Designing a minibinder against the LPP20 lipoprotein

This site on the LPP20 lipoprotein poses a problem of mixed chemistry. A phenylalanine and a tyrosine sit among arginines and aspartates, so a binder meets oily rings and both kinds of charge within one patch.

Target sequence: MLKRSLVLLAAASFLAACGGTPERAPEDRIPEWVADPQGQISDGIAATNCVPASDQFAIDRSEAVALTRQALANQIEVAVESMEETYQQRTRTAEGDTVTGSTFQSVSRQLADVTLQGSRVNRTDYETINEQRQLCTMVVVGERSMRELFDNILAASDRPVAGQDEAVLWEQFRHAQARDEMDEALERRRGQ

Starting binder, 64 residues: DDVDRFLSRLFEGGILEEIIRSASQEEAERKAEELLREEIKDPDEFREFLDFARRQIRRSYARR

Backbone model:
């Protein structure tokens, strides 16, 4: 009789242990403007980076801005690669022709650096992330600035670009971040 | 440099806390704007720091 009661007590113990789930403190979650800065804007590109907060706000902000601009530089590099790939595909029908001018990658870095130095800090705020006080900055390059960068890359490359090809190159350039995020999500699903 | 020291004193050095302690929320926001307008000439930076100051003020009054 006593041995049968032990089995029932073990089952009851498991049910009691599954009783309440304590409410999680929302302050430890990564806020959306840090986790998904692109979702906070209607056009252009955005990034957010954080550094440990100190009593030197201006130094902390300068460091966070520098990290954030580096992240945007990487996004612009992807955009330039996308437009270069598209340009190569659309010009391949002229086999054997010598194409004058420079690749978009070879002219883009200095132009992107100028654009990023002029980029706007959209938001600066303190956040508590993983129980650490962080200073976070979000930097935005709006669609007008991205279009200007694109036009400058085309001009500096000195390549022949038909007007209808320009629109296609622009779409590849402006949407490269969304395309890259989709490709990464698909790879994660396949890599299971 | 002088702007950098002003910002660090405002946000980390206790000036904003003192403004909050001494005024209503509406008055604290006005005082913060006045200080920033005197020191920050770039319009984009002014907007950034004003919005940052306002968020800190509003959070402080929400805890009361």
């Amino acid at each position: 009789m006593l041995k049968r009661s032990l089995v029932l007590l073990a089952a009851a113990s498991f049910l009691a242990a599954c009783g309440g789930t304590p409410e999680r403190a929302p302050e430890d979650r990564i806020p959306e403007w840090v986790a998904d800065p692109q979702g906070q804007i209607s056009d252009g590109i955005a990034a957010t980076n954080c550094v440990p907060a100190s009593d030197q706000f201006a130094i902390d902000r300068s460091e966070a801005v520098a990290l954030t601009r580096q992240a945007l530089a990487n996004q612009i590099e992807v955009a330039v690669e996308s437009m270069e790939e598209t340009y190569q595909q659309r010009t391949r029908t002229a086999e054997g022709d010598t194409v004058t001018g420079s690749t978009f990658q070879s002219v883009s870095r200095q132009l992107a650096d100028v654009t990023l130095q002029g980029s706007r800090v959209n938001r600066t705020d303190y956040e508590t992330i993983n129980e650490q006080r962080q200073l976070c900055t979000m930097v935005v390059v709006g669609e007008r600035s991205m279009r200007e960068l694109f036009d400058n890359i085309l001009a500096a490359s000195d390549r022949p670009v038909a007007g209808q090809d320009e629109a296609v190159l622009w779409e590849q350039f402006r949407h490269a971040q969304a395309r890259d995020e989709m490709d990464e999500a698909l790879e994660r699903r396949r890599g299971q | 440099d002088d702007v950098d020291r002003f910002l660090s004193r405002l946000f980390e050095g206790g000036i904003l806390e003192e403004i909050i302690r001494s005024a209503s929320q509406e008055e604290a926001e006005r005082k913060a704007e006045e200080l920033l307008r005197e020191e920050i000439k770039d319009p984009d930076e002014f907007r950034e720091f004003l919005d940052f100051a306002r968020r800190q003020i509003r959070r402080s009054y929400a805890r009361r």

The binder's first helix lies near target F57 and A58, at the beginning of a target helix. Its fourth helix reaches target F57, R61 and a strand that includes R123 to Y126. Each variant is built from, and compared with, the best design so far, called the reference. All structures and outcomes are computed rather than measured, and real binding may differ.

1. Is predicted binding lower or higher after E12F and E48S? Result: Much lower. In the reference, binder E12 hydrogen-bonds to target Y126 and forms a salt bridge with R133. Binder E48 pairs with target R61, hydrogen-bonds to T124 and rests against V121. Neither phenylalanine nor serine can form a salt bridge, and the variant cannot be placed reliably on the target. Either replacement could be responsible.

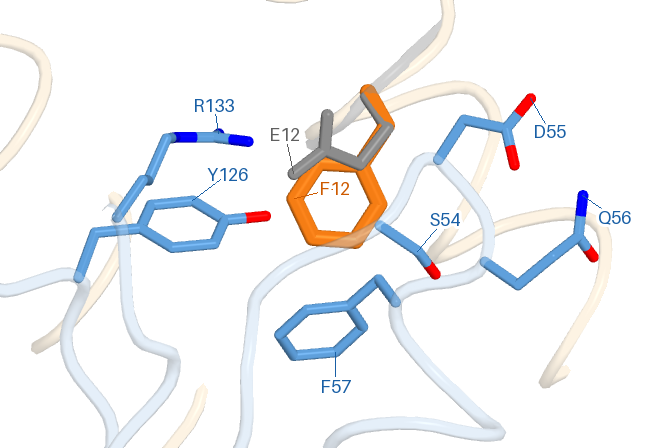
E12F overlaid on the earlier pose near target D55, Y126 and R133, with the old side chain gray, the new one orange and target residues blue. Throughout, dashed lines are the polar contacts of just the one model drawn; the text goes by what most predictions agree on, which may be fewer bonds.

2. Are D4R and E48D harmful or helpful to the modelled complex? Result: Very harmful, leaving no dependable binding position. Binder D4, which touches target A58, becomes long and positive. E48D keeps its charge but is a carbon shorter, so it may struggle to reach both target R61 and T124. The charge reversal could matter just as much.

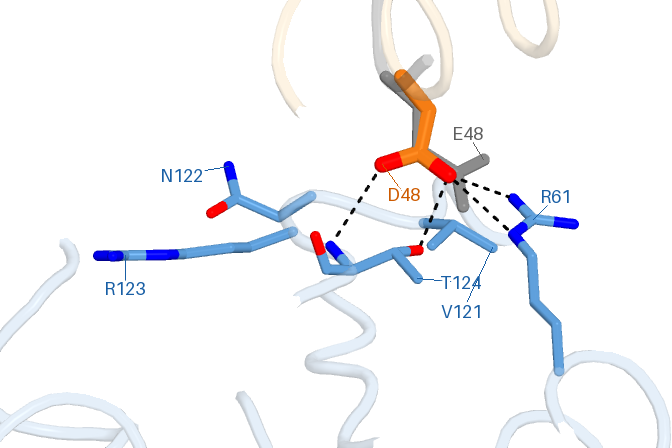
E48D beside target R61, V121 and T124.

3. What do D4N, L7K, D44N and E48A do to predicted affinity? Result: They reduce it sharply, and the binder's placement becomes uncertain. Binder L7 trades a hydrophobic contact with target F57 for a charged side chain, while alanine at 48 cannot pair with target R61. Binder D4, beside target A58, and D44, grazing target R120, also lose their charges. No single cause can be picked out.

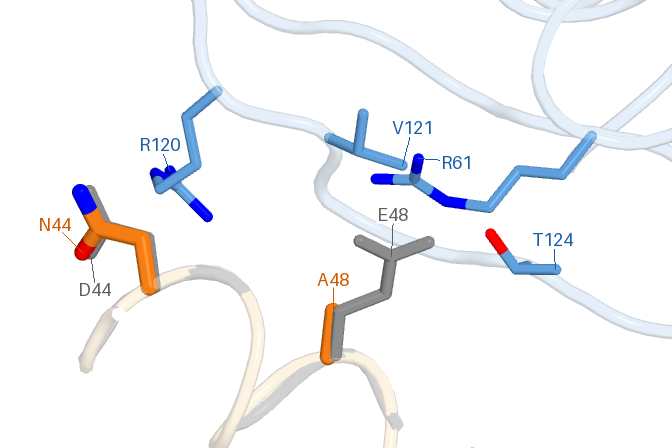
E48A and D44N overlaid on the earlier pose near target R61, R120 and T124.

4. Claim: the S22G variant is a better predicted binder than the reference. Agree or disagree? Result: Agree, and it becomes the reference. Position 22, in the binder's second helix, makes no consistent target contact before or after. Elsewhere, binder E12 gives up its bonds to target Y126 and R133 and engages the F57 backbone, which binder S8 releases. Binder Q56 gains a hydrogen bond to target D125. The benefit seems indirect, and the contacts do not establish its cause.

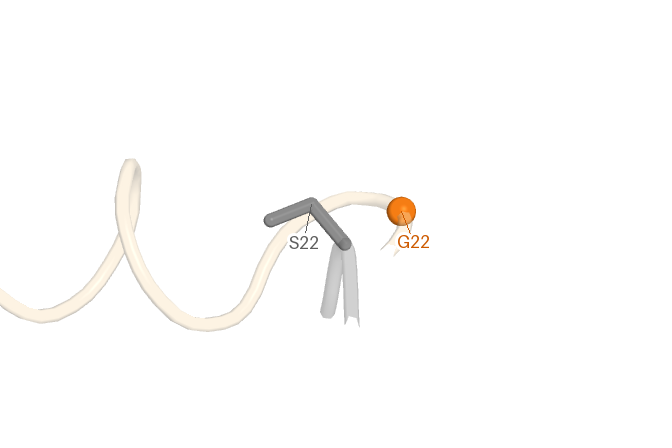
S22G, with no target residue close enough to draw.

5. Does computed binding go down or up with E48L and F52Y? Result: Far down, with no trustworthy pose. Leucine might suit target V121, but it cannot reproduce the polar bonds from binder E48 to target R61 and T124. Binder F52 nestles among target F57, T124, D125 and Y126, where an added hydroxyl may lack room or a partner.

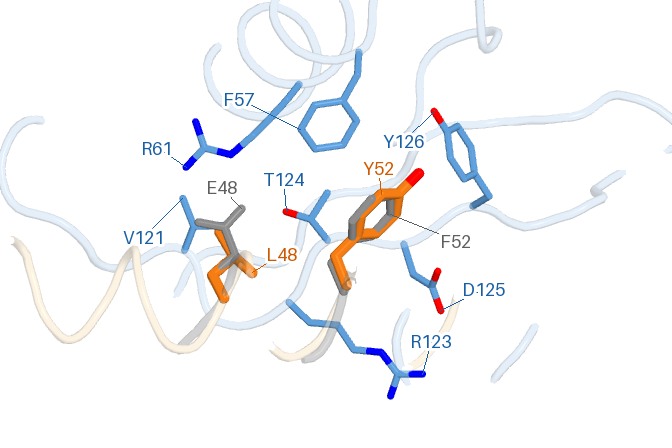
F52Y and E48L overlaid on the earlier pose near target F57, R61, T124 and Y126.

6. Do D44E, E45A, E48H and F49E hurt or help the predicted complex? Result: They hurt it badly, and no convincing arrangement emerges. Binder D44 touches target R120, and binder E45 only brushes target R61. The likelier costs are losing the acid at 48 and putting a charge where binder F49 covers target F57, though these effects cannot be separated.

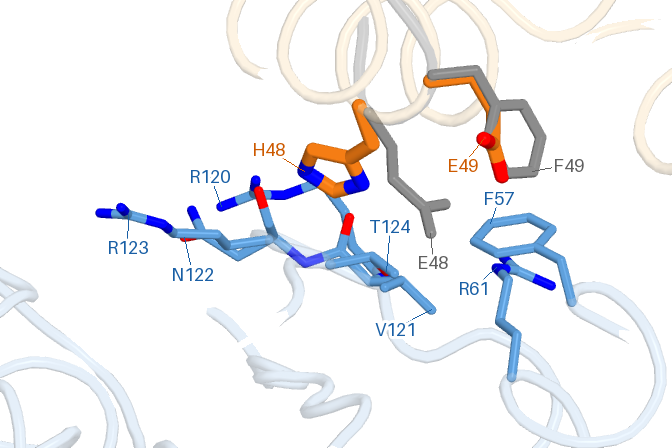
E48H and F49E overlaid on the earlier pose near target F57, R61 and T124.

7. What happens to expected affinity with R55Q and Q56L? Result: It falls steeply, and the pose is no longer reliable. Binder R55 forms a salt bridge with target D125 and a hydrogen bond to the T124 backbone, while binder Q56 hydrogen-bonds to D125. Glutamine removes the charge and leucine the polar group. Supporting this aspartate appears to outweigh any relief from repulsion between binder R55 and nearby target R123.

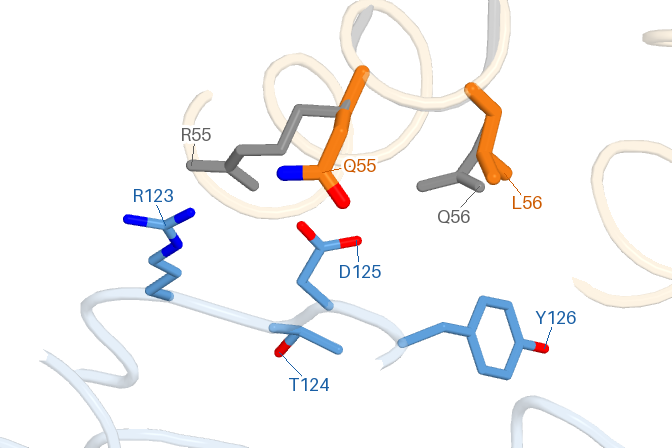
R55Q and Q56L overlaid on the earlier pose near target R123, T124 and D125.

8. Claim: D4G, L7Q, F49Y and R59Y together improve predicted binding. Agree or disagree? Result: Disagree; it is far worse, and the binder finds no clear position. Binder L7 and F49 both touch target F57, and both become more polar. Tyrosine cannot replace the salt bridge from binder R59 to target D125, and glycine at 4 may loosen the first helix. Any of these could contribute.

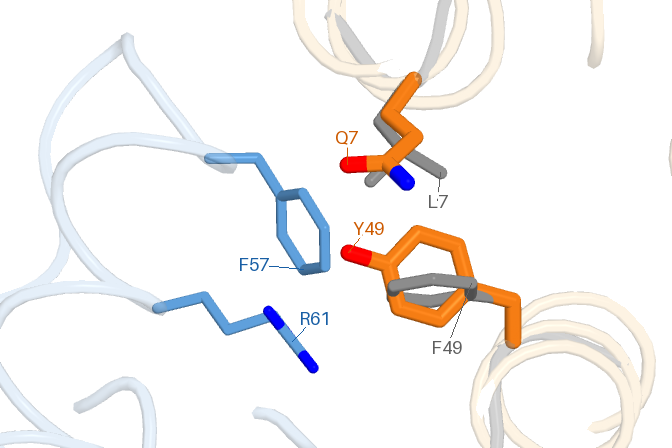
F49Y and L7Q overlaid on the earlier pose near target F57 and R61.

9. Is modelled binding weaker or stronger after E12S and S24P? Result: Stronger, and both replacements carry forward. Binder E12 lies against target D55, Q56 and F57. Serine keeps the D55 contact and the hydrogen bond to the F57 backbone, without holding a negative charge beside that aspartate. Binder S8 also gains a bond to the target A58 backbone. Proline at 24 has no lasting target contact but may stiffen its binder loop, so the credit is unresolved.

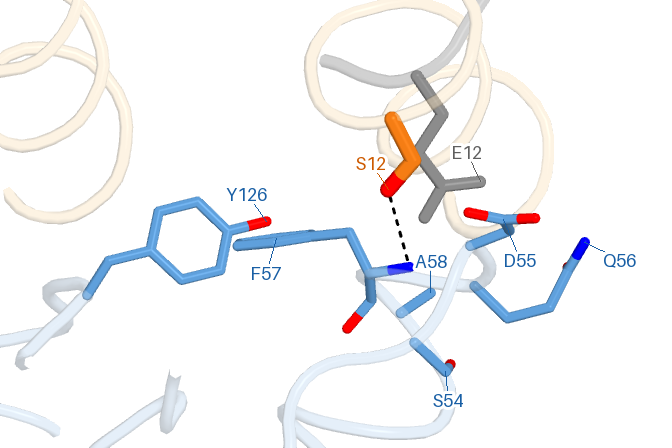
E12S beside target D55, Q56 and F57.

10. Are E48V and R59K harmful or helpful in the prediction? Result: Strongly harmful, with no credible pose. Lysine retains the charge that binder R59 offers target D125, whereas valine can make neither of binder E48's polar bonds to target R61 and T124. That makes E48V the stronger suspect, although lysine's different geometry could also count.

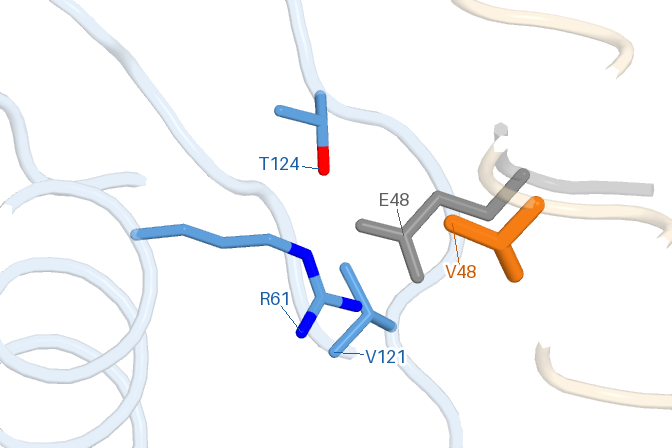
E48V beside target R61, V121 and T124.

11. How do L7V, D44S, E48Q and Q56H affect computed affinity? Result: They lower it greatly, leaving the placement in doubt. Glutamine at 48 keeps glutamate's size but lacks the charge to pair with target R61. Shorter side chains at binder 7 and 44 may pull away from target F57 and R120, and histidine may not reproduce binder Q56's bond to target D125. Once again, position 48 does not change alone.

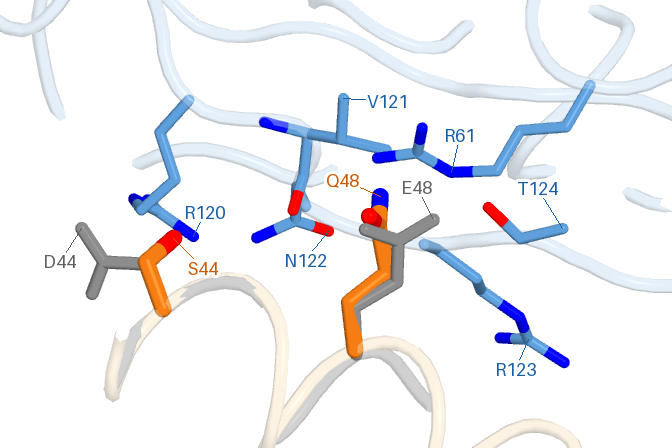
E48Q and D44S overlaid on the earlier pose near target R61, R120 and T124.

12. Claim: the variant with S8D, R21D, F49L and Y61H is predicted to beat the reference. Agree or disagree? Result: Agree, and the whole set is kept. Binder S8 hydrogen-bonds to the target A58 backbone; aspartate bonds to the F57 backbone as well and touches target Q56. An acid often suits the exposed backbone NH groups at the start of a helix. Binder L49 preserves the contacts with target F57 and R61, and binder E45 gains a salt bridge to R61, while binder S12 loses some contact with target D55. Binder positions 21 and 61 have no steady contacts. S8D is a plausible contributor, but it is not isolated.

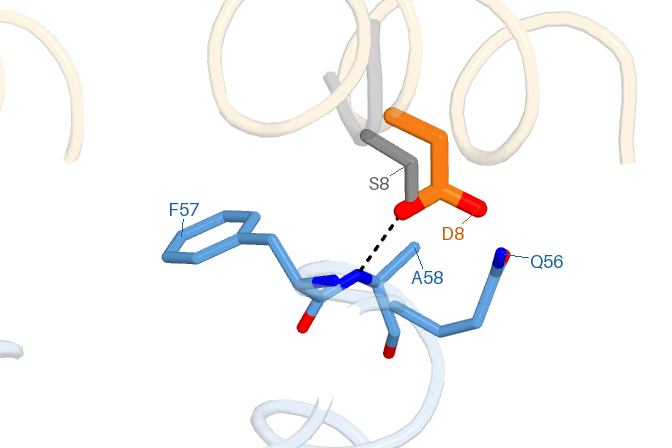
S8D beside target Q56, F57 and A58.

13. Is predicted binding lower or higher with F11D and E45Q? Result: Much lower. Binder F11 rests against target F57, whereas aspartate hydrogen-bonds to its backbone instead. Binder D8 loses its own backbone bonds to target F57 and A58, and binder Q45 loses the salt bridge to target R61. Swapping a ring contact for another acid near D8 looks costly, but this pair alone cannot show it.

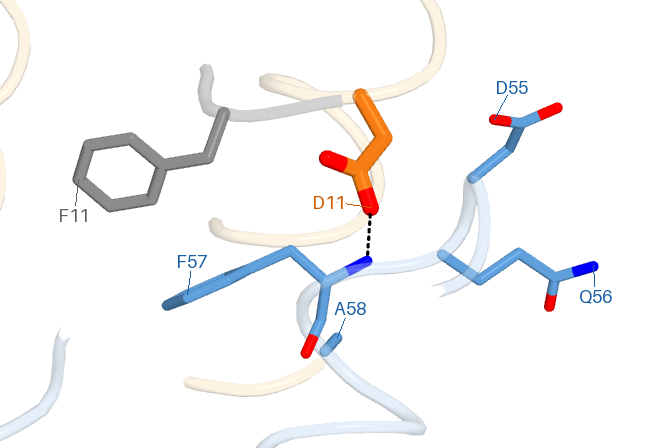
F11D near target F57 and A58, with the old binder overlaid on the new pose.

14. Is E45Q by itself harmful or helpful to the computed complex? Result: Neither; it is roughly neutral, and the reference stays. Binder Q45 only skims target R61, the salt bridge is gone, and binder L49 also loses touch with R61. That bridge seems dispensable, perhaps because binder E48 still pairs with the arginine. This points to F11D as the main cause of the previous drop.

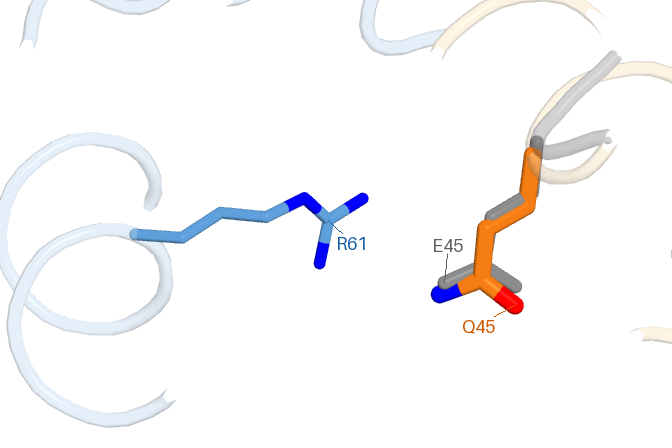
E45Q beside target R61.

15. What do L7M and S12N do to predicted affinity? Result: They reduce it. Binder M7 keeps leucine's contact with target F57 and adds A58. Binder N12 touches target D55 and F57 and retains the F57 backbone bond, but loses the bond serine now makes to the D55 backbone. Binder D8 loses some contact with target A58, as do binder E45 and L49 with target R61. The replacements may nudge the binder out of its fit.

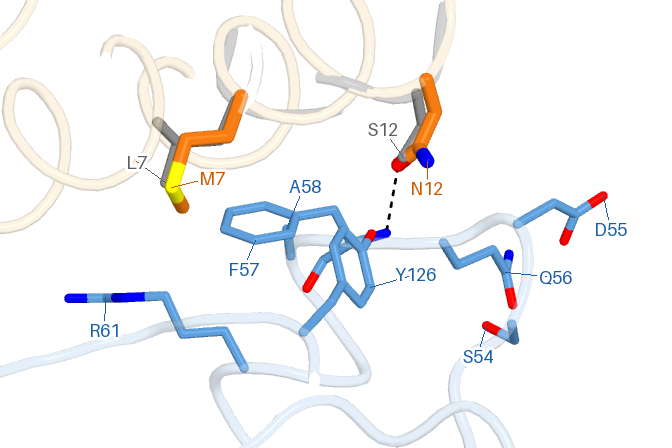
S12N and L7M near target D55, F57 and A58.

The best design is variant 12, which carries S8D, E12S, R21D, S22G, S24P, F49L and Y61H. It is predicted to bind far better than the start, with a confidently modelled interface.

Final sequence: DDVDRFLDRLFSGGILEEIIDGAPQEEAERKAEELLREEIKDPDEFRELLDFARRQIRRSHARR

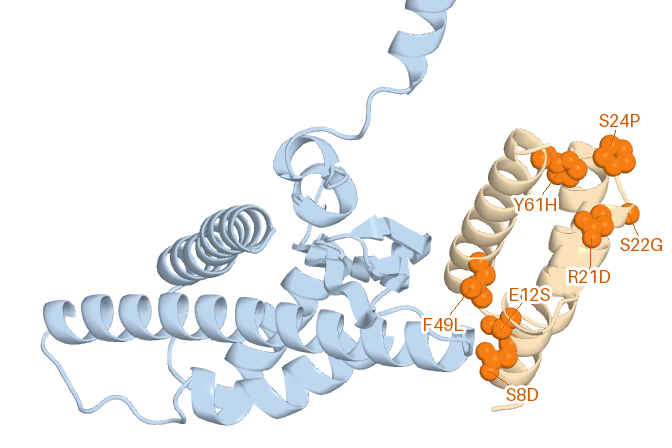
The final complex, with the target pale blue, the binder pale orange and side chains that differ from the start as orange spheres.

The predictions favor a hydrophobic cover for target F57, supplied by binder L7, F11, L49 and F52. The evidence is clearest for F11, while position 49 accepts leucine or phenylalanine. Beside this cover, they favor small polar residues that bond to the backbone of target D55, F57 and A58: aspartate at binder 8 and serine at 12.

Along the fourth helix, they favor glutamate at binder 48 for target R61 and T124. Every variant replacing it scores far worse, though always alongside other replacements. They also favor keeping binder R55, Q56 and R59 around target D125, whereas the charge at binder 45 appears optional. The changes to avoid, on these predictions, are making the cover over target F57 polar, shortening or neutralizing binder E48, and removing the partners of target D125.